# A minibinder against a Hamiltonella putative type III secretion system apparatus protein

Target sequence: MTLVRLLNLKKNREQTLRRCISGSIKTQENLKWQTEGCRIKREQICEQLKKLTHWQGVLEANEFAEHKELFHSFYEQEREQLSKRNEFLMQLKQVEKKLQELQLLLKLNLIKQEKLRILIKDESNSY

Starting binder: MSFSFPISSGSAKEILEIMEELRKEMLEIIDLIEKTDDEEELDKYEQEFDEVFDILEELNRQLKS

The two are predicted to dock like this:
Amino acid sequence: MTLVRLLNLKKNREQTLRRCISGSIKTQENLKWQTEGCRIKREQICEQLKKLTHWQGVLEANEFAEHKELFHSFYEQEREQLSKRNEFLMQLKQVEKKLQELQLLLKLNLIKQEKLRILIKDESNSY
Amino acid sequence: MSFSFPISSGSAKEILEIMEELRKEMLEIIDLIEKTDDEEELDKYEQEFDEVFDILEELNRQLKS
Repeated sequence: MTLVRLLNLKKNREQTLRRCISGSIKTQENLKWQTEGCRIKREQICEQLKKLTHWQGVLEANEFAEHKELFHSFYEQEREQLSKRNEFLMQLKQVEKKLQELQLLLKLNLIKQEKLRILIKDESNSY
Repeated sequence: MSFSFPISSGSAKEILEIMEELRKEMLEIIDLIEKTDDEEELDKYEQEFDEVFDILEELNRQLKS
């Protein structure tokens, strides 16, 4: 009876660990998706810079001023996306480490459950 | 005012060719901007891009004077 109660506590812990692992996997997938989104946006910003750099003929003075203003706006956007990408990559490393720790804890919990099932079976057979 | 200064690269055609070469350099710098993962390198490339564009603007002024 006491061993059965302990086994049930381990099963409850297993369910908690499995939910945490599932949540961490979902967070990991979301961070990978957001990192790729930053890469795509950086590519799009640089394509706009290239289009702006492919002017035809000779620019008038007001056109030079307009181009410079647009270049600086694209610099701000590119810096923002690089900063976001680096932040998401740092968070991704933290989630991957947490996921490895949770998976180890789950493995150890399952080993303890199997040992308890053997002990419960042996106790039952001694009668 | 009867003395003309020698212009080592002074024809309008030569100025336009230099401007086109600088524009190609700007395009090469954009490729570096896209590929860098380092914020300090990004700042340096954007500064180089601005410097090349400023030179282009100055050459354009010379072309129109």

All structures and outcomes here are computed predictions, and no binding was measured.

## Mutant 1: p.Thr36Asp + p.Asp50Gln

Binder Thr36 makes a backbone hydrogen bond to target Arg42, and binder Asp50 hydrogen-bonds to target His72 and Tyr75. Predicted annotation for the pair: roughly affinity-neutral, so the starting design stays. Asp36 keeps the backbone bond, while Gln50 only grazes target Lys68. A new salt bridge from binder Asp37 to target Arg42 may offset the losses.

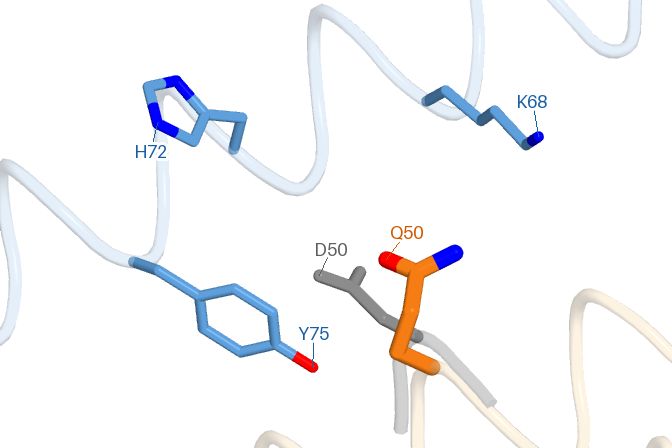
p.Asp50Gln near target Lys68, His72 and Tyr75, with the old side chain gray, the new one orange and target residues blue. Throughout, dashed lines are the polar contacts of just the one model drawn; the text counts only contacts that most of the models share.

## Mutant 2: p.Glu39Ile + p.Leu42Thr

Both binder residues rest on target Leu82, and Leu42 also meets target Arg79. When the pair is modeled, the complex is destabilized. Ile39 still reaches that leucine, but Thr42 hardly does. The shorter, more polar threonine probably leaves this patch poorly covered, though either change could contribute.

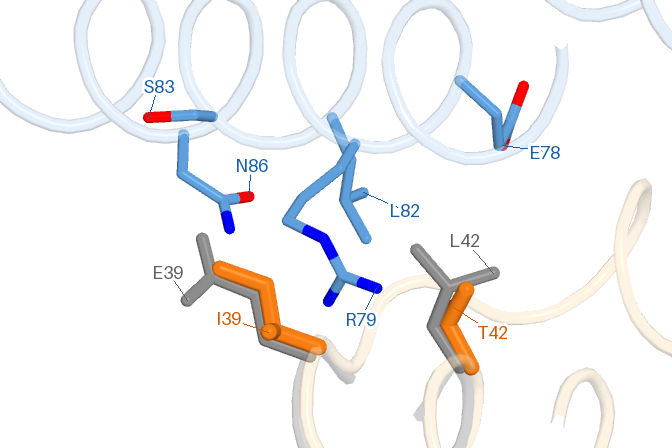
p.Glu39Ile and p.Leu42Thr beside target Arg79 and Leu82.

## Mutant 3: p.Arg23Val + p.Glu46Asp

Binder Arg23 lies against target Thr53 and Trp55, while binder Glu46 contacts target Tyr75 and forms a salt bridge with Arg79. These changes are expected to lower affinity sharply. No reliable binding arrangement emerges, so new contacts cannot be read. Both side chains become shorter and may fall short of their partners.

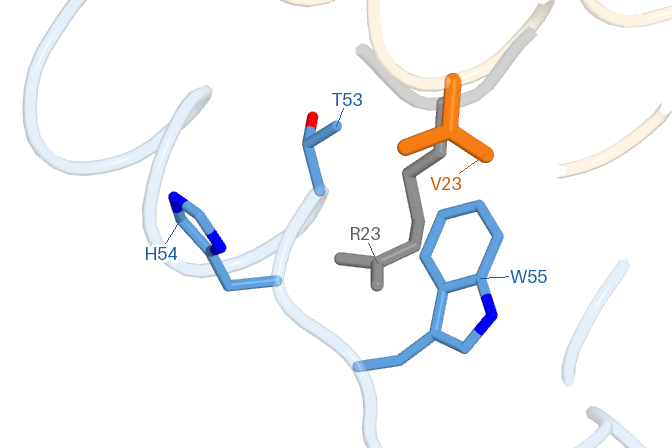
p.Arg23Val overlaid on the earlier design's pose, near target Thr53, His54 and Trp55.

## Mutant 4: p.Glu34Asp + p.Phe49Ile

Binder Glu34 touches target Cys46, bonds through the backbone to Arg42 and sits near the like-charged Glu43. Binder Phe49 meets target Phe71 and Tyr75. Predicted annotation: about affinity-neutral, and neither change is kept. Asp34 retains only target Cys46, and Ile49 only target Phe71. Reduced repulsion and new salt bridges elsewhere may balance the lost contacts.

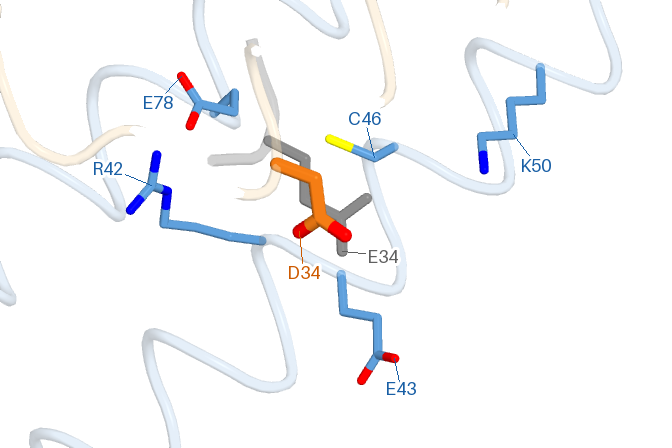
p.Glu34Asp near target Arg42, Glu43 and Cys46.

## Mutant 5: p.Ile33Met + p.Glu34Ala + p.Glu46Ile

Binder Ile33 touches target Glu78, Glu34 sits near target Glu43, and Glu46 pairs with target Arg79. In the model, the three changes stabilize the complex, and this becomes the best design so far.

Met33 reaches target Tyr75. Ala34 removes the like-charge pairing while retaining target Cys46 and the backbone bond to Arg42. Ile46 gives up the salt bridge but lies against target Tyr75 and Arg79. Less repulsion and more nonpolar cover around the tyrosine plausibly help, although no single change can be credited.

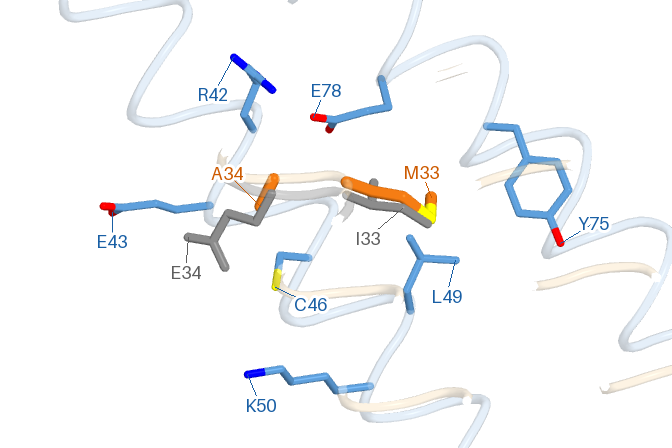
p.Glu34Ala and p.Ile33Met among target Arg42, Glu43, Cys46, Tyr75 and Glu78.

## Mutant 6: p.Lys35Tyr + p.Leu42Ser + p.Asn60Met

Binder Lys35 grazes target Arg42, and Leu42 covers target Glu78, Arg79 and Leu82. Binder Asn60 touches target Phe64 and hydrogen-bonds to the backbone of Leu59. This combination is expected to lower affinity. Tyr35 finds no lasting partner, and Ser42 only brushes the leucine's patch. Met60 adds target Val58 and Ala61 but loses the hydrogen bond. As in mutant 2, a small polar residue at 42 is a likely cost.

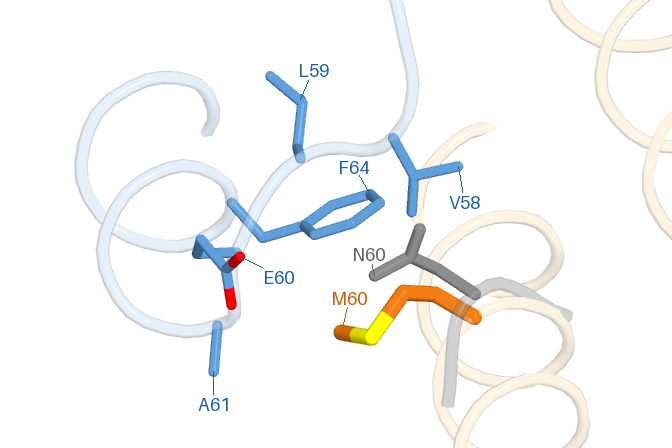
p.Asn60Met near target Val58, Leu59, Ala61 and Phe64.

## Mutant 7: p.Asp31Glu + p.Phe49His

Binder Asp31 forms a salt bridge with target Lys50, and binder Phe49 lies against target Phe71 and Tyr75. Predicted annotation: affinity-enhancing. Both changes join those of mutant 5 in the best design so far.

The longer Glu31 keeps the bridge and also rests along the lysine. His49 preserves the aromatic contacts and adds a hydrogen bond to target Tyr75. Elsewhere, binder Asp50 trades a hydrogen bond to that tyrosine for a backbone one and gains a salt bridge to target Lys68. Each change adds an interaction while keeping the old ones, which may explain their joint benefit.

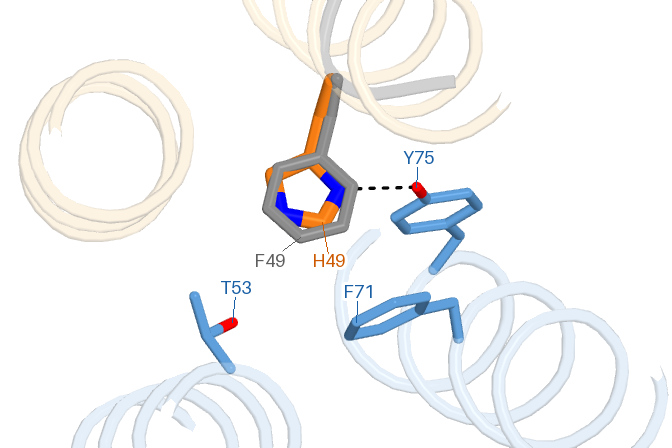
p.Phe49His with target Thr53, Phe71 and Tyr75.

## Mutant 8: p.Arg23Ala + p.Glu31Pro + p.Leu63Lys

Binder Arg23 now hydrogen-bonds to the backbone of target Thr53 and Trp55, Glu31 pairs with target Lys50, and Leu63 has no consistent partner. When these changes are modeled, the complex is severely destabilized, with no trustworthy placement of the binder. Alanine cannot supply arginine's side-chain bonds, and proline removes a charge and may distort the first helix.

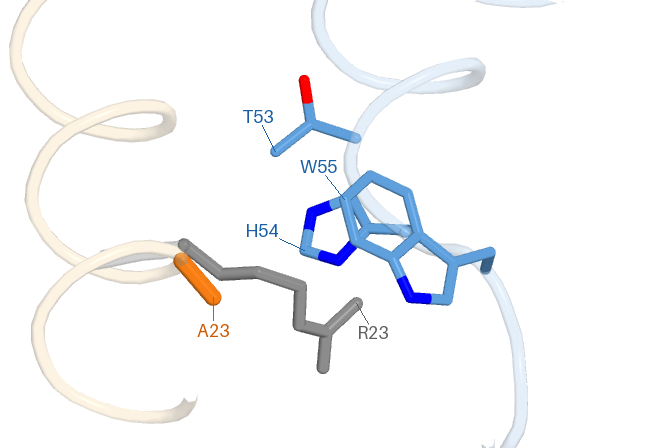
p.Arg23Ala overlaid on the earlier design's pose, near target Thr53, His54 and Trp55.

## Mutant 9: p.Leu27His + p.Ile46Met

Binder Leu27 sits against target Lys50, Thr53 and His54, and binder Ile46 against target Tyr75 and Arg79. The pair is expected to lower affinity. His27 gains a hydrogen bond to target Thr53 but loses His54, while Met46 adds target Glu78. The original aliphatic shapes may fit better, but the contacts offer no clear explanation.

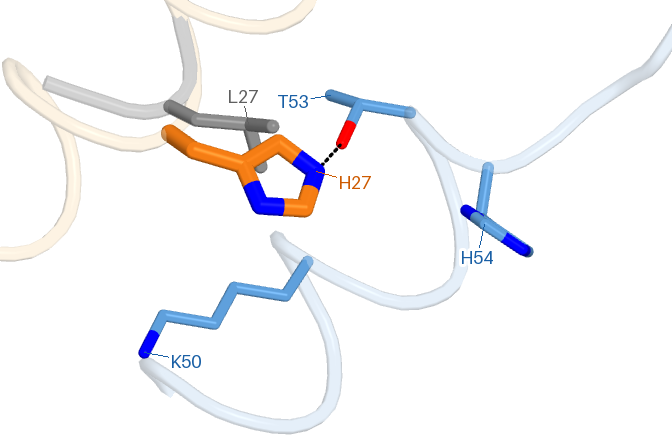
p.Leu27His beside target Lys50, Thr53 and His54.

## Mutant 10: p.Arg23Ile + p.Leu42Phe + p.Leu56Asn

Binder Arg23 and Leu56 both touch target Trp55, and Leu42 covers target Glu78, Arg79 and Leu82. Predicted annotation: strongly affinity-reducing. Ile23 stays on the tryptophan without the backbone hydrogen bonds, and Asn56 scarcely reaches it. Phe42 keeps the leucine's partners. A weakened hold around target Trp55 is the likeliest cause, though the phenylalanine's bulk could also matter.

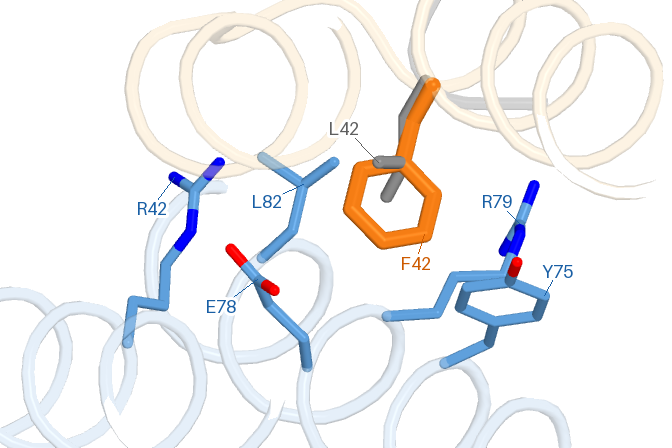
p.Leu42Phe near target Glu78, Arg79 and Leu82.

## Mutant 11: p.Asp37Gly + p.Asp43Ala + p.Phe53Tyr

Binder Asp37 and Asp43 form salt bridges with target Arg85 and Arg79, respectively. Binder Phe53 nestles among target Trp55, Phe64, His67, Lys68 and Phe71. Modeling these changes gives a less stable complex. Both bridges disappear, and Tyr53 loses target His67 while hydrogen-bonding to the backbone of Phe64. Lost charge pairing, or a hydroxyl crowding this aromatic pocket, could be responsible.

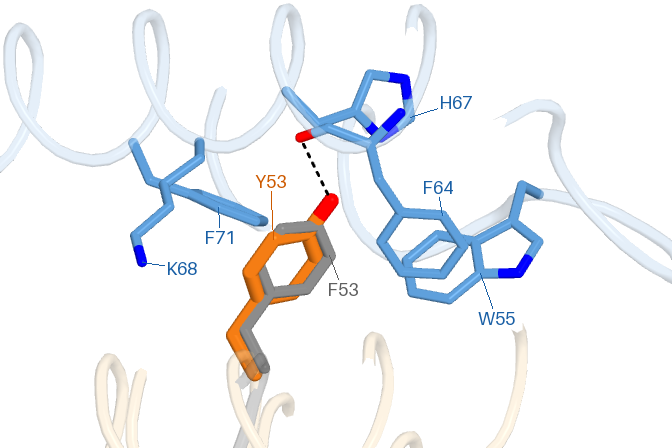
p.Phe53Tyr among target Trp55, Phe64, His67, Lys68 and Phe71.

## Mutant 12: p.Met33Trp + p.Glu39Leu + p.Asp50Met

Binder Met33 touches target Tyr75, and Glu39 hydrogen-bonds to target Asn86. Binder Asp50 makes polar contacts with target Lys68, His72 and Tyr75. The combination is expected to reduce affinity. Trp33 adds target Leu49 and Glu78, but neighboring binder Ala34 loses its contacts. Leu39 and Met50 still touch the target without their polar bonds. The extra hydrophobic surface apparently does not repay these losses.

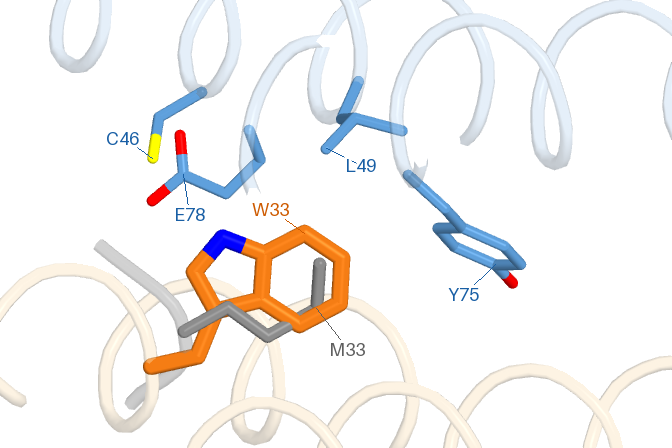
p.Met33Trp near target Cys46, Leu49, Tyr75 and Glu78.

## Mutant 13: p.Asp50Glu + p.Ile55Val

Binder Asp50 engages target Lys68, His72 and Tyr75, while binder Ile55 makes no persistent contact. Predicted annotation: essentially affinity-neutral, so mutant 7 stays the best design so far. Glu50 still hydrogen-bonds to target His72 and touches Tyr75 but drops the Lys68 bridge, and Val55 remains uninvolved. Together with mutant 1, this suggests that position 50 tolerates some polar alternatives.

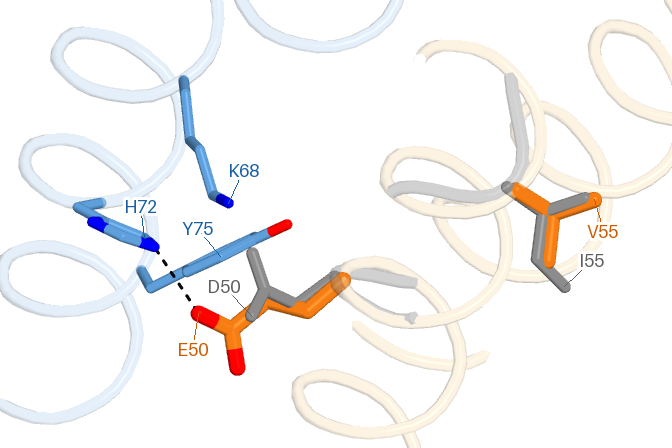
p.Asp50Glu and p.Ile55Val, shown with target Lys68, His72 and Tyr75.

## Mutant 14: p.Arg23Lys + p.Asp37Gly

Binder Arg23 bonds to the backbone of target Thr53 and Trp55, and binder Asp37 pairs with target Arg85. When the pair is modeled, the complex is largely unaffected, and neither change is adopted. Lys23 touches both of the arginine's partners and keeps the bond to target Trp55. Gly37 loses the salt bridge but retains a backbone bond to target Asn86. That bridge seems dispensable, which points to the other changes in mutant 11.

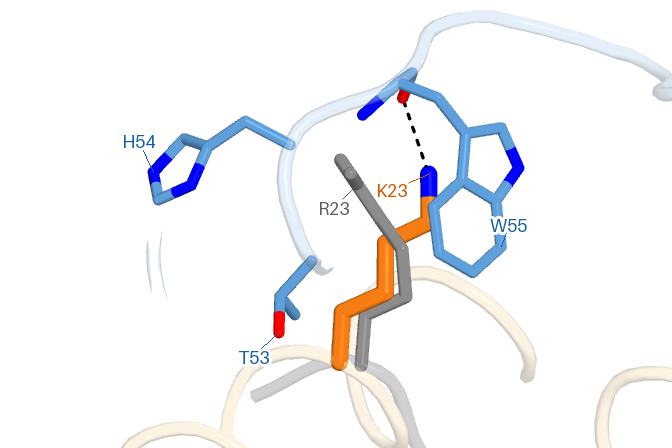
p.Arg23Lys beside target Thr53, His54 and Trp55.

## Mutant 15: p.Leu27Phe + p.Glu39His

Binder Leu27 contacts target Lys50, Thr53 and His54. Binder Glu39 touches target Leu82 and Ser83 and hydrogen-bonds to Asn86. These changes are expected to lower affinity. Phe27 keeps the same partners, while His39 loses the hydrogen bond. Binder Arg23 and Asp37 also give up backbone bonds, so the rings may shift the fit. The Asn86 bond alone is an unlikely explanation, since mutant 14 also loses Glu39's hold there.

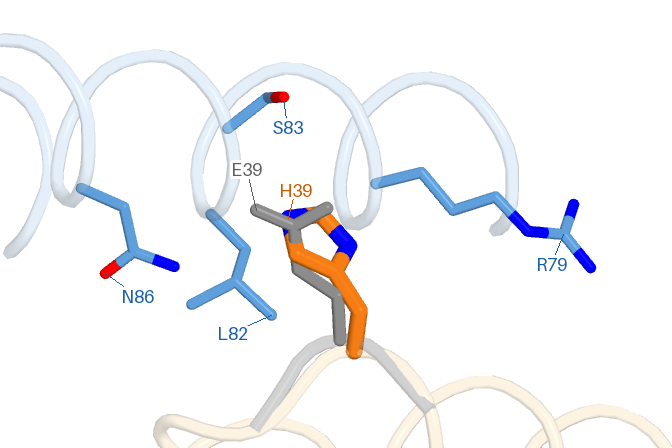
p.Glu39His near target Leu82, Ser83 and Asn86.

## Mutant 16: p.Ser2Asn + p.Arg23Lys

Binder Ser2 has no regular target contact, and binder Arg23 bonds to the backbone of target Thr53 and Trp55. Predicted annotation: close to affinity-neutral, and the pair is not carried forward. Asn2 stays out of the interface, while Lys23 again touches both target residues and bonds to Trp55. A long, positively charged hydrogen-bond donor seems sufficient here.

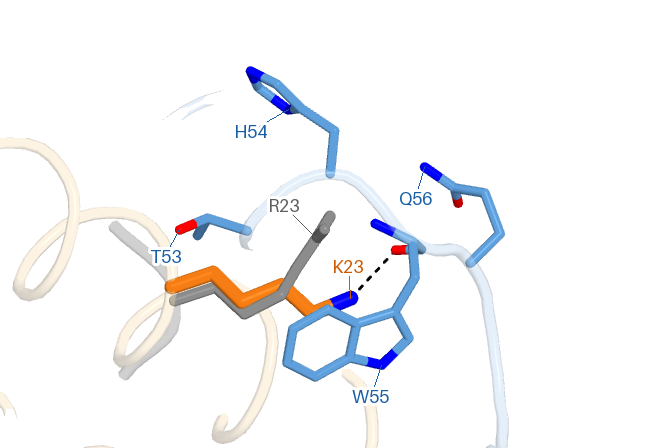
p.Arg23Lys near target Thr53, His54, Trp55 and Gln56.

## The resulting design

The best design overall is mutant 7, carrying p.Asp31Glu + p.Ile33Met + p.Glu34Ala + p.Glu46Ile + p.Phe49His. It is predicted to bind far better than the start, with a confidently modeled interface.

Final binder: MSFSFPISSGSAKEILEIMEELRKEMLEIIELMAKTDDEEELDKYIQEHDEVFDILEELNRQLKS

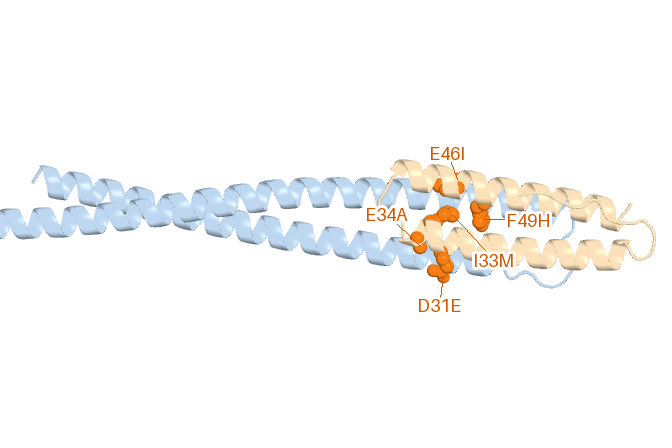
The final complex, with the target pale blue, the binder pale orange and side chains that differ from the start as orange spheres.

## What the predictions favor

Because changes come in groups, these preferences are inferences. Around target Trp55, the predictions favor arginine or lysine at binder position 23, leucine at 56 and phenylalanine at 53 in the adjoining aromatic pocket. Every mutant with a nonpolar residue at 23 fares far worse.

Around target Tyr75, they favor nonpolar cover from binder Met33 and Ile46, a hydrogen-bonding ring at 49 and a polar residue at 50. Binder Leu27, Ile30 and Glu31 hold the region of target Lys50, and a small, uncharged Ala34 avoids repelling target Glu43. Near target Arg79 and Leu82, the preferred binder residues are Glu39, Leu42 and probably Asp43.

The models argue against rings at binder position 27, smaller polar residues or a ring at 42, proline in the first helix, and added bulk that comes at the expense of existing polar bonds.